The target is a small peptidoglycan-associated lipoprotein from Halobacillus. Its site combines a helical face, an exposed strand and neighbouring loops, and the binder is a nanobody. All structures and binding effects described here are computed rather than measured.

Target sequence: MKKTYFWYVLVLLFILTGCTSGQQSLPLPERDGDFHFQAFVEEVPKEGEADPEYERMYDLVAKMQANEAIDLTQVDVQVKKEAPIQAHGEEIVRFPTYLVLDREGIVLKTTKLDEIEEFIDHAGTKD

Starting nanobody: EVQLVESGGGLVKPGGSLRLSCAASGFKFSLLSMAWFRQAPGKEREFVSAILQNGNTDYADSVKGRFTISRDNAKNSLYLQMNSLRAEDTAVYYCAAFLISNSEGIRTGRGVWGQGTLVTVSS

Predicted structure:
């Protein structure tokens, strides 16, 4: 009996801590043809700090939302925290990591903004 | 490029009310988290309030219960209703836009900023 109560206490603590563990990524889009963009970064620059990677990422999101072949409906930039980051069945272990999501899942997972730019540039190609 | 234009600043007596507006253009407004910051003379810019893309709000302790942030995505506009104003609320108020979906990142991170609107609370 005493060991059984101990196990119940561990399960309850696990459930409570599980509800507060890890960051959440954006949900998948609900509609075919919609995209979400998710970035996971080490830090966001303070006002006045130079961060060319963050600046390029911002410019590419602007390019993406302006591209008529891409229906970008949600964007999120999350900063790394102490808790592990889980995104759509994957653990995010490198920073930065960028995701393009559609209704079916992860379309692109990369640490390289060049690959995001290639996605944007080829999204309008019908052949 | 996001462009942000604040309006609604002015002179108001203690205990009075004022409503700030911020018109956004050049970006899909629904993709942005929006915030108000303020800077009093001789002080660093400080966080006032944020409203995330999903509508969730956050407030600095000093304004909680007195200020209400809201957004109208159809009008590409952000608002700040300021009630029970105090002399310490005197500052230039800035509208800001972010791609960040959490309040902690907004409070400390770099956004795109408007030029500001002056609020003066004085007898």
């Amino acid at each position: 009996m005493k060991k059984t109560y101990f196990w119940y206490v561990l399960v309850l603590l696990f459930i409570l801590t599980g509800c507060t563990s890890g960051q959440q990524s954006l949900p998948l889009p609900e509609r075919d043809g919609d995209f979400h963009f998710q970035a996971f970064v080490e830090e966001v620059p303070k006002e006045g700090e130079a961060d060319p990677e963050y600046e390029r990422m911002y410019d590419l999101v602007a390019k993406m939302q302006a591209n008529e072949a891409i229906d970008l409906t949600q964007v999120d930039v999350q900063v790394k925290k102490e808790a592990p980051i889980q995104a759509h069945g994957e653990e995010i272990v490198r920073f930065p990591t960028y995701l393009v999501l559609d209704r079916e899942g992860i379309v692109l997972k990369t640490t390289k903004l060049d690959e995001i730019e290639e996605f944007i540039d080829h999204a309008g190609t019908k052949d | 490029e996001v462009q942000l234009v604040e309006s609604g600043g002015g002179l108001v007596k203690p205990g009075g009310s004022l409503r700030l507006s911020c018109a956004a253009s050049g970006f899909k407004f629904s993709l942005l988290s929006m915030a108000w910051f303020r800077q009093a003379p001789g002080k660093e810019r400080e966080f006032v309030s944020a409203i995330l893309q999903n509508g969730n709000t956050d407030y600095a302790d000093s304004v909680k219960g007195r200020f209400t942030i809201s957004r109208d995505n159809a009008k590409n506009s952000l608002y700040l209703q300021m009630n029970s104003l105090r002399a310490e609320d005197t500052a230039v108020y800035y509208c800001a836009a972010f791609l960040i979906s959490n309040s902690e990142g907004i409070r400390t991170g770099r956004g795109v900023w408007g030029q500001g609107t002056l609020v003066t609370v004085s007898s």

Numbering is sequential along each chain rather than by an antibody scheme. On the target, the helical face spans Y54 to Q65, the strand Q74 to V79, and an acidic loop V44 to D51. Mutated residues always belong to the binder, and their partners to the target. Each variant is compared with its parent, the best design so far.

The first variant carries G26S and F27Y in CDR1, where G26 grazes Q65 and F27 rests against V61, A62 and Q65. The pair is predicted to be roughly neutral for binding and is not retained. Y27 keeps A62 and Q65 but leaves V61, suggesting that this contact is dispensable.

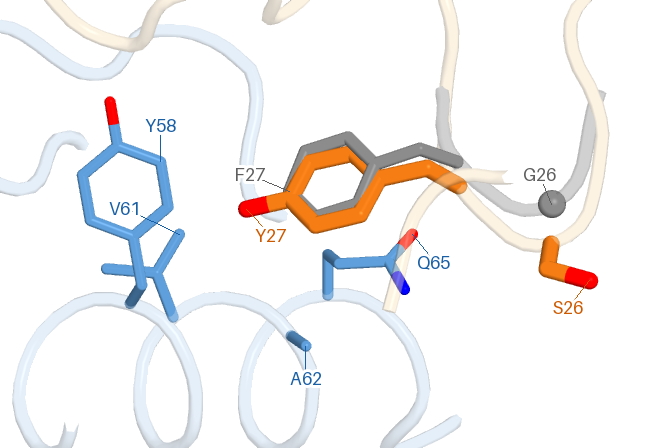
G26S and F27Y beside target V61, A62 and Q65, with old side chains gray, new ones orange and target residues blue. Only one of the repeated predictions is pictured each time, with dashes for its possible hydrogen bonds; a bond that most other predictions lack is treated as absent in the text.

L31M, S101N, E104F and V112E alter a leucine nestled against Q65 and L72 to V75, a serine hydrogen-bonded to D76, a glutamate paired with K81 and a valine on Y58. In brief, the prediction is far worse. N101 and E112 keep their partners, but M31 loses Q74 and V75, and F104 forfeits the salt bridge. Either loss could contribute.

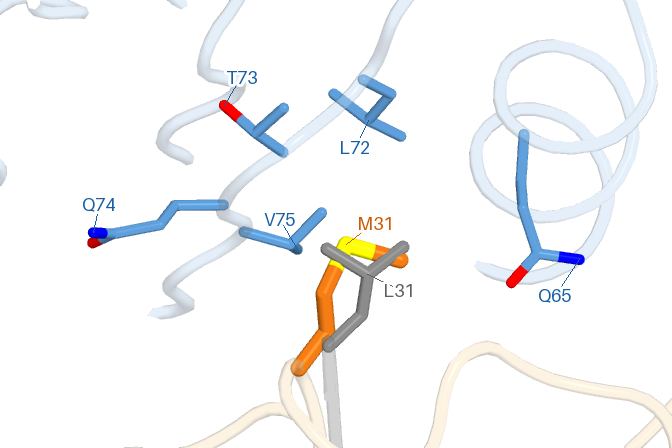
L31M among target Q65 and L72 to V75.

L99I and I100F lie in CDR3, where L99 contacts Y58, V61 and V75 and pairs with the V77 backbone, while I100 touches V44. Should they be adopted, the target is expected to be held about as tightly, so the parent stays. I99 loses the backbone pairing, V61 and V75; the larger F100 adds Y54 and V77, perhaps compensating.

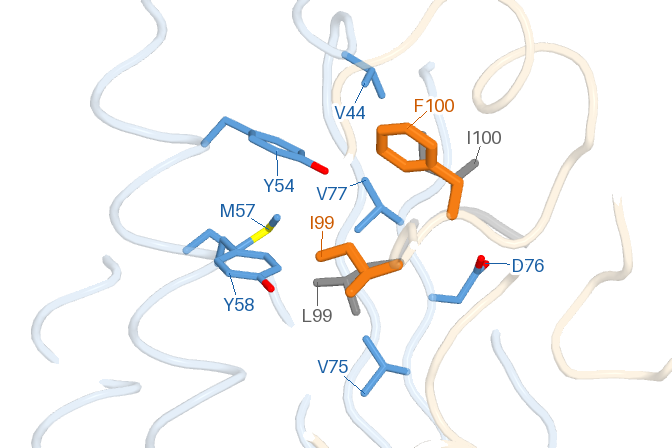
L99I and I100F near target V44, Y54, Y58 and V77.

S101R and R110E replace the serine bonded to D76 and an arginine that lies along the acidic loop and pairs with E55. Carrying both, the binder is predicted to bind far worse. It shifts position, losing the D76 hydrogen bonds and the E55 salt bridge. A carboxylate among acidic neighbours and extra bulk at 101 are both plausible causes.

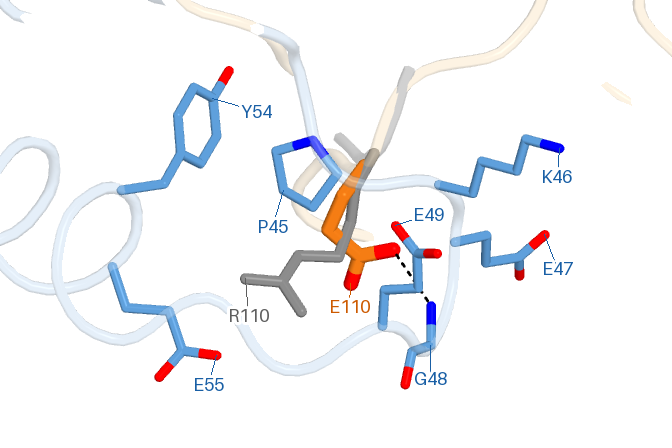
R110E beside target P45, E47, E49 and E55.

G105L and T108G change a glycine without a stable partner and a threonine that brushes K46. The pair is predicted to benefit binding, and this variant becomes the parent. L105 reaches V79, possibly adding hydrophobic burial, while G108 remains peripheral.

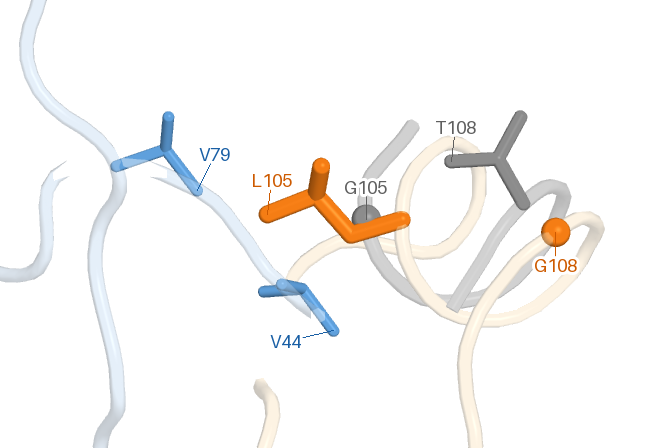
G105L and T108G with target V44 and V79.

L31R, G108A, R110Y and G111K replace the leucine between helix and strand, the arginine paired with E55, and glycines skimming K46 and E47. The computed verdict is far worse. No reliable binding arrangement emerges, so contacts cannot explain the result, although a charge in the snug position 31 may be costly.

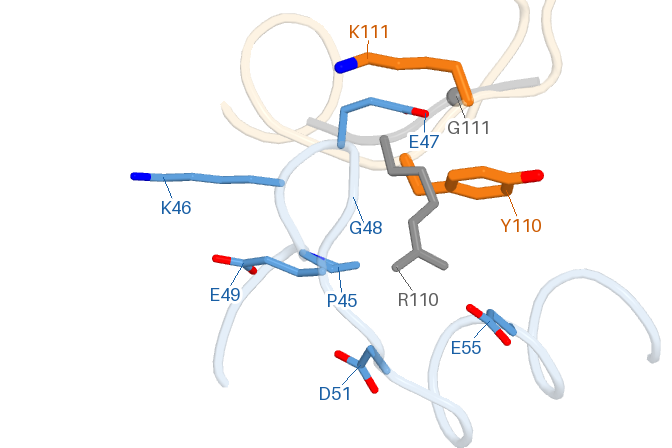
R110Y and G111K, overlaid on the parent's pose, near target P45 to E49 and E55.

F27W and I100T alter the ring on V61, A62 and Q65 and the isoleucine on V44. With them, the target is expected to be held more tightly, and both are carried forward. W27 extends to Y58, while T100 contacts V77 and hydrogen-bonds to its backbone. A small hydroxyl-bearing residue plausibly suits the strand's exposed polar groups.

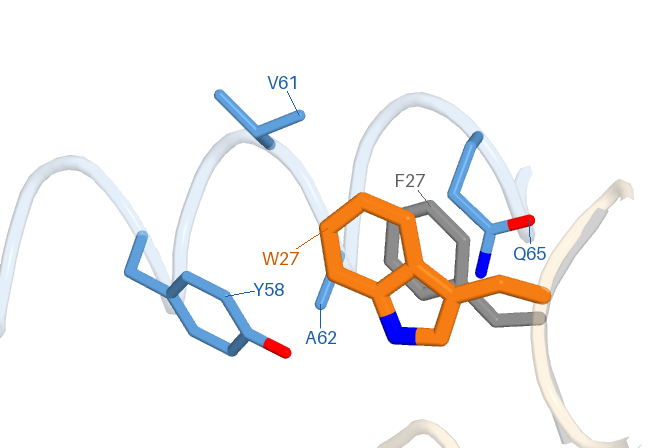
F27W against target Y58, V61, A62 and Q65.

L99K and G111H replace the leucine among Y58, V61 and V75 and a glycine grazing E47. The resulting binder is modelled to bind far worse than its parent. H111 remains marginal, whereas K99 keeps Y58 but loses V61, V75 and the V77 backbone pairing. This hydrophobic patch probably accommodates a charge poorly.

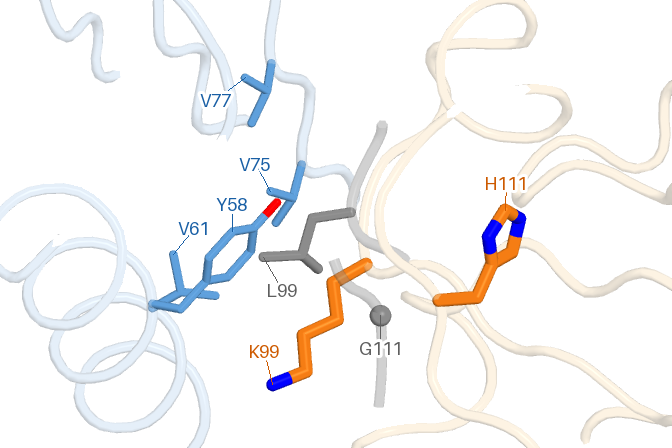
L99K and G111H with target Y58, V61, V75 and V77.

K28L and T100V change side chains that hydrogen-bond to the backbones of L72 and V77, respectively. The pair is predicted to be strongly detrimental. Both bonds disappear, although V100 still touches V77. Valine resembles threonine in shape but lacks its hydroxyl, so lost polar bonding is a likely cause, though neither mutation is tested alone.

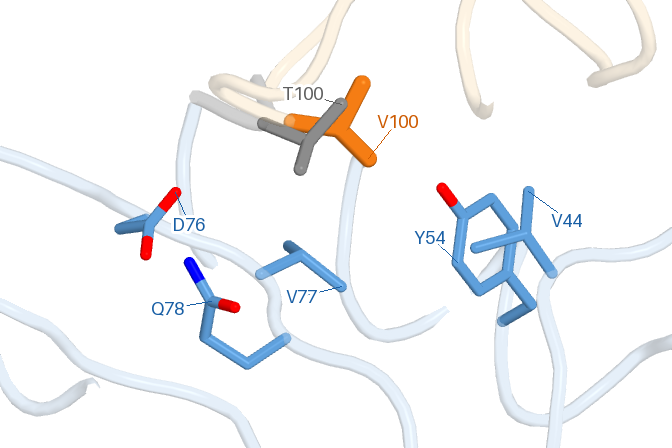
T100V beside target D76, V77 and Q78.

W27F and L105G revert the tryptophan on the helix and the leucine on V44 and V79. In a word, the prediction is neutral, and the parent stands. F27 keeps only A62 and Q65, and G105 scarcely reaches V44. The larger side chains thus seem dispensable here, which points indirectly to T100 in the earlier gain.

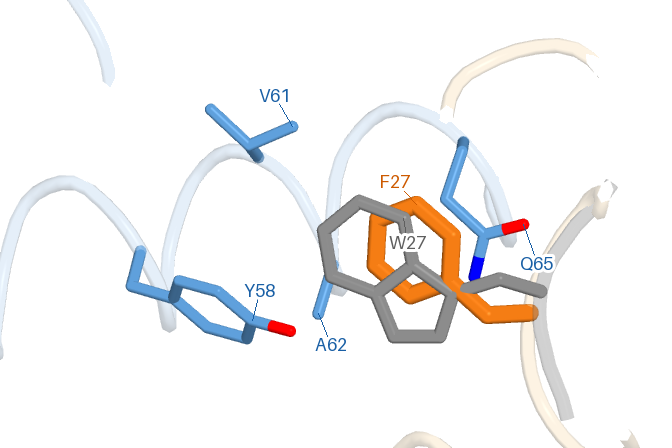
W27F against target Y58, V61, A62 and Q65.

L32Y, D58E, R110H and V112I change two residues without stable partners, the arginine engaging P45, E49 and E55, and the valine on target Y58. Once they are adopted, the target is predicted to be held more tightly, making this the parent. Y32 hydrogen-bonds to Q65, I112 stays on Y58, and binder E58 makes no lasting contact. H110 gives up the salt bridge but lies against P45 and Y54, bonding to the K46 and E49 backbones and, through its own backbone, to Y58. The ring's fit and the new Q65 bond may share the credit.

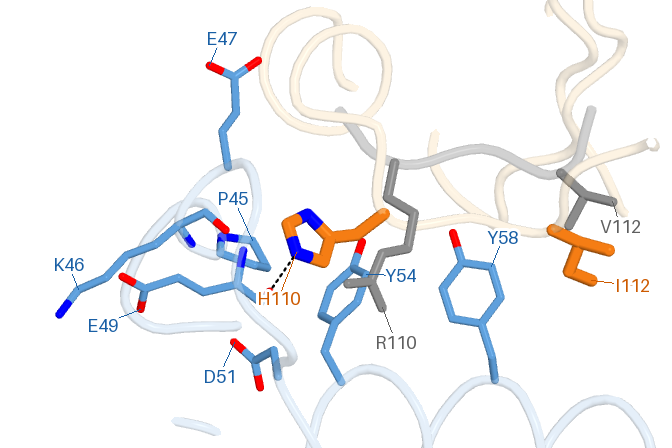
R110H and V112I near target P45, K46, E49, Y54 and Y58.

L99I, T100F, S101N and H110K alter the segment bonded to D76, V77 and Q78, together with the histidine on P45 and Y54. Carrying these, the binder is expected to bind far worse. I99 keeps its contacts and K110 restores the E55 salt bridge, but F100 and N101 lose their hydrogen bonds to the strand, which probably matter more.

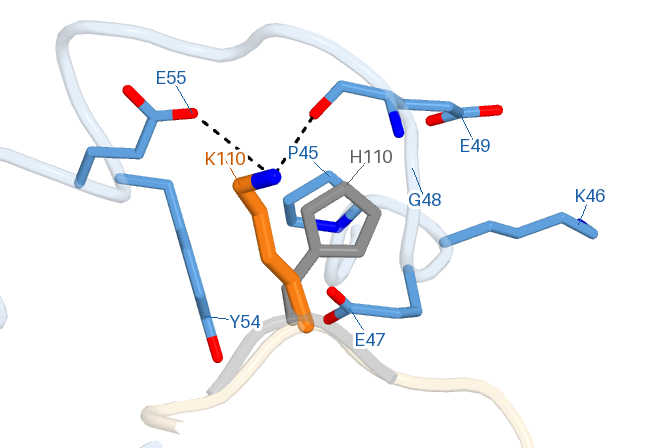
H110K beside target P45, E47, Y54 and E55.

L99M and S101Y replace the leucine in the hydrophobic patch and the serine bonded to D76 and Q78. The combination is computed to be strongly detrimental to binding. M99 retains leucine's partners and adds M57, whereas Y101 loses serine's bonds, making the bulky tyrosine the likelier cause.

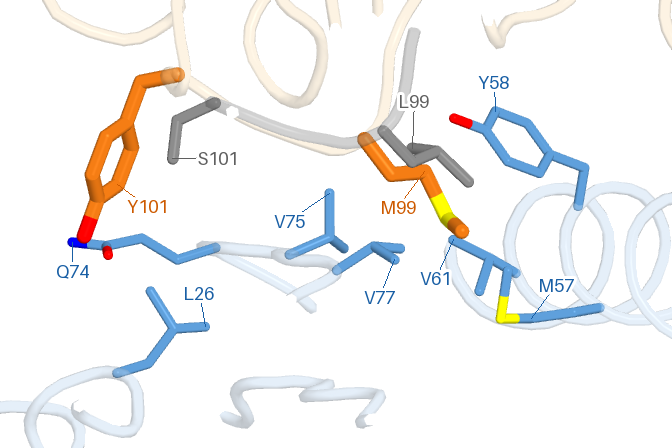
L99M and S101Y with target L26, M57, Y58, V61 and V75.

L99I, L105Y, H110K and I112V change three residues contacting Y58 and, at 105, a leucine spanning V44, Y54 and V77 to V79. Summed up, the prediction is much worse. Y105 keeps only V44 and V79, and K110 gains E55 but loses the K46 bond. Poorer fit at either position may contribute, as may the lost bonds from binder Y32 and S101 to Q65 and Q78.

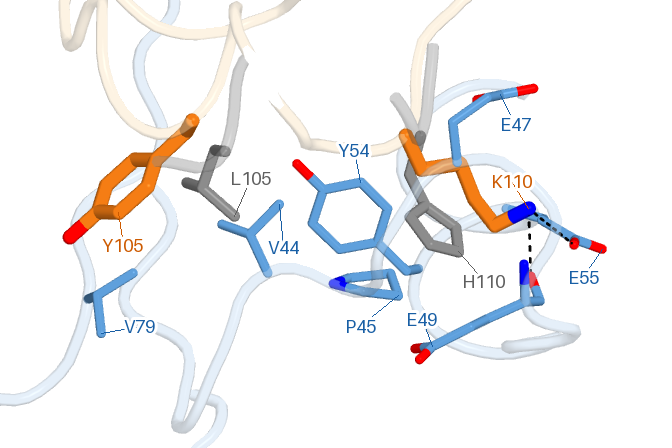
H110K and L105Y near target V44, P45, Y54, E55 and V79.

S101Y and G111D replace the serine bonded to D76 and Q78 and a glycine grazing Y58. Should they be adopted, the target is predicted to be held far more weakly. D111 hydrogen-bonds to Y58, but the binder shifts and position 101 loses its side-chain bonds, again suggesting that tyrosine cannot stand in for serine.

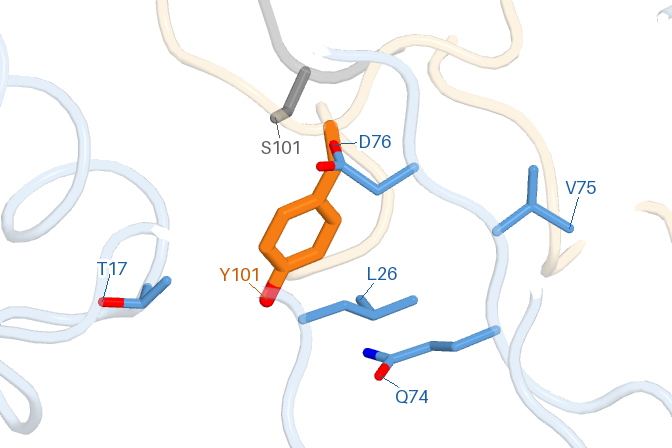
S101Y, with the parent overlaid on the new pose, near target L26, Q74, V75 and D76.

The best design overall carries F27W, L32Y, D58E, I100T, G105L, T108G, R110H and V112I, and is predicted to bind far better than the starting nanobody.

Final sequence: EVQLVESGGGLVKPGGSLRLSCAASGWKFSLYSMAWFRQAPGKEREFVSAILQNGNTEYADSVKGRFTISRDNAKNSLYLQMNSLRAEDTAVYYCAAFLTSNSELIRGGHGIWGQGTLVTVSS

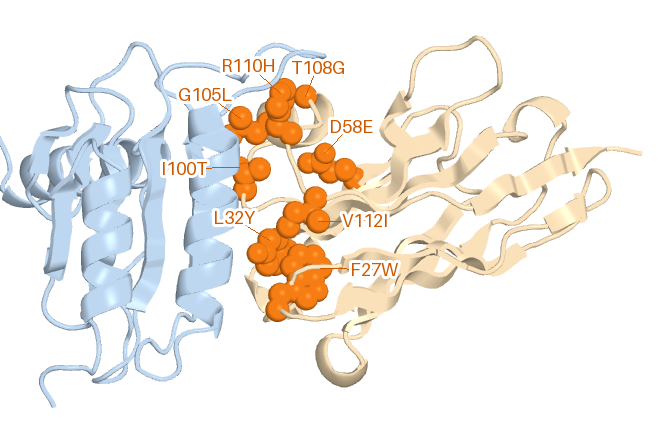
The final complex, with the target pale blue, the binder pale orange and side chains that differ from the start as orange spheres.

The predictions favor a CDR3 that follows the target strand, with leucine at 99 against Y58, V61 and V75, and small hydroxyl-bearing residues, T100 and S101, bonding to D76, V77 and Q78. In CDR1, they favor lysine at 28 near D71 and L72, leucine at 31 between helix and strand, and tyrosine at 32 reaching Q65. Histidine at 110 appears to suit the acidic loop without a salt bridge, while positions 27 and 105 allow some latitude. Although mutations made together leave individual effects uncertain, the predictions argue against a charge at 31 or 99, an acid at 110, larger residues at 101, and giving up hydrogen bonds to the strand.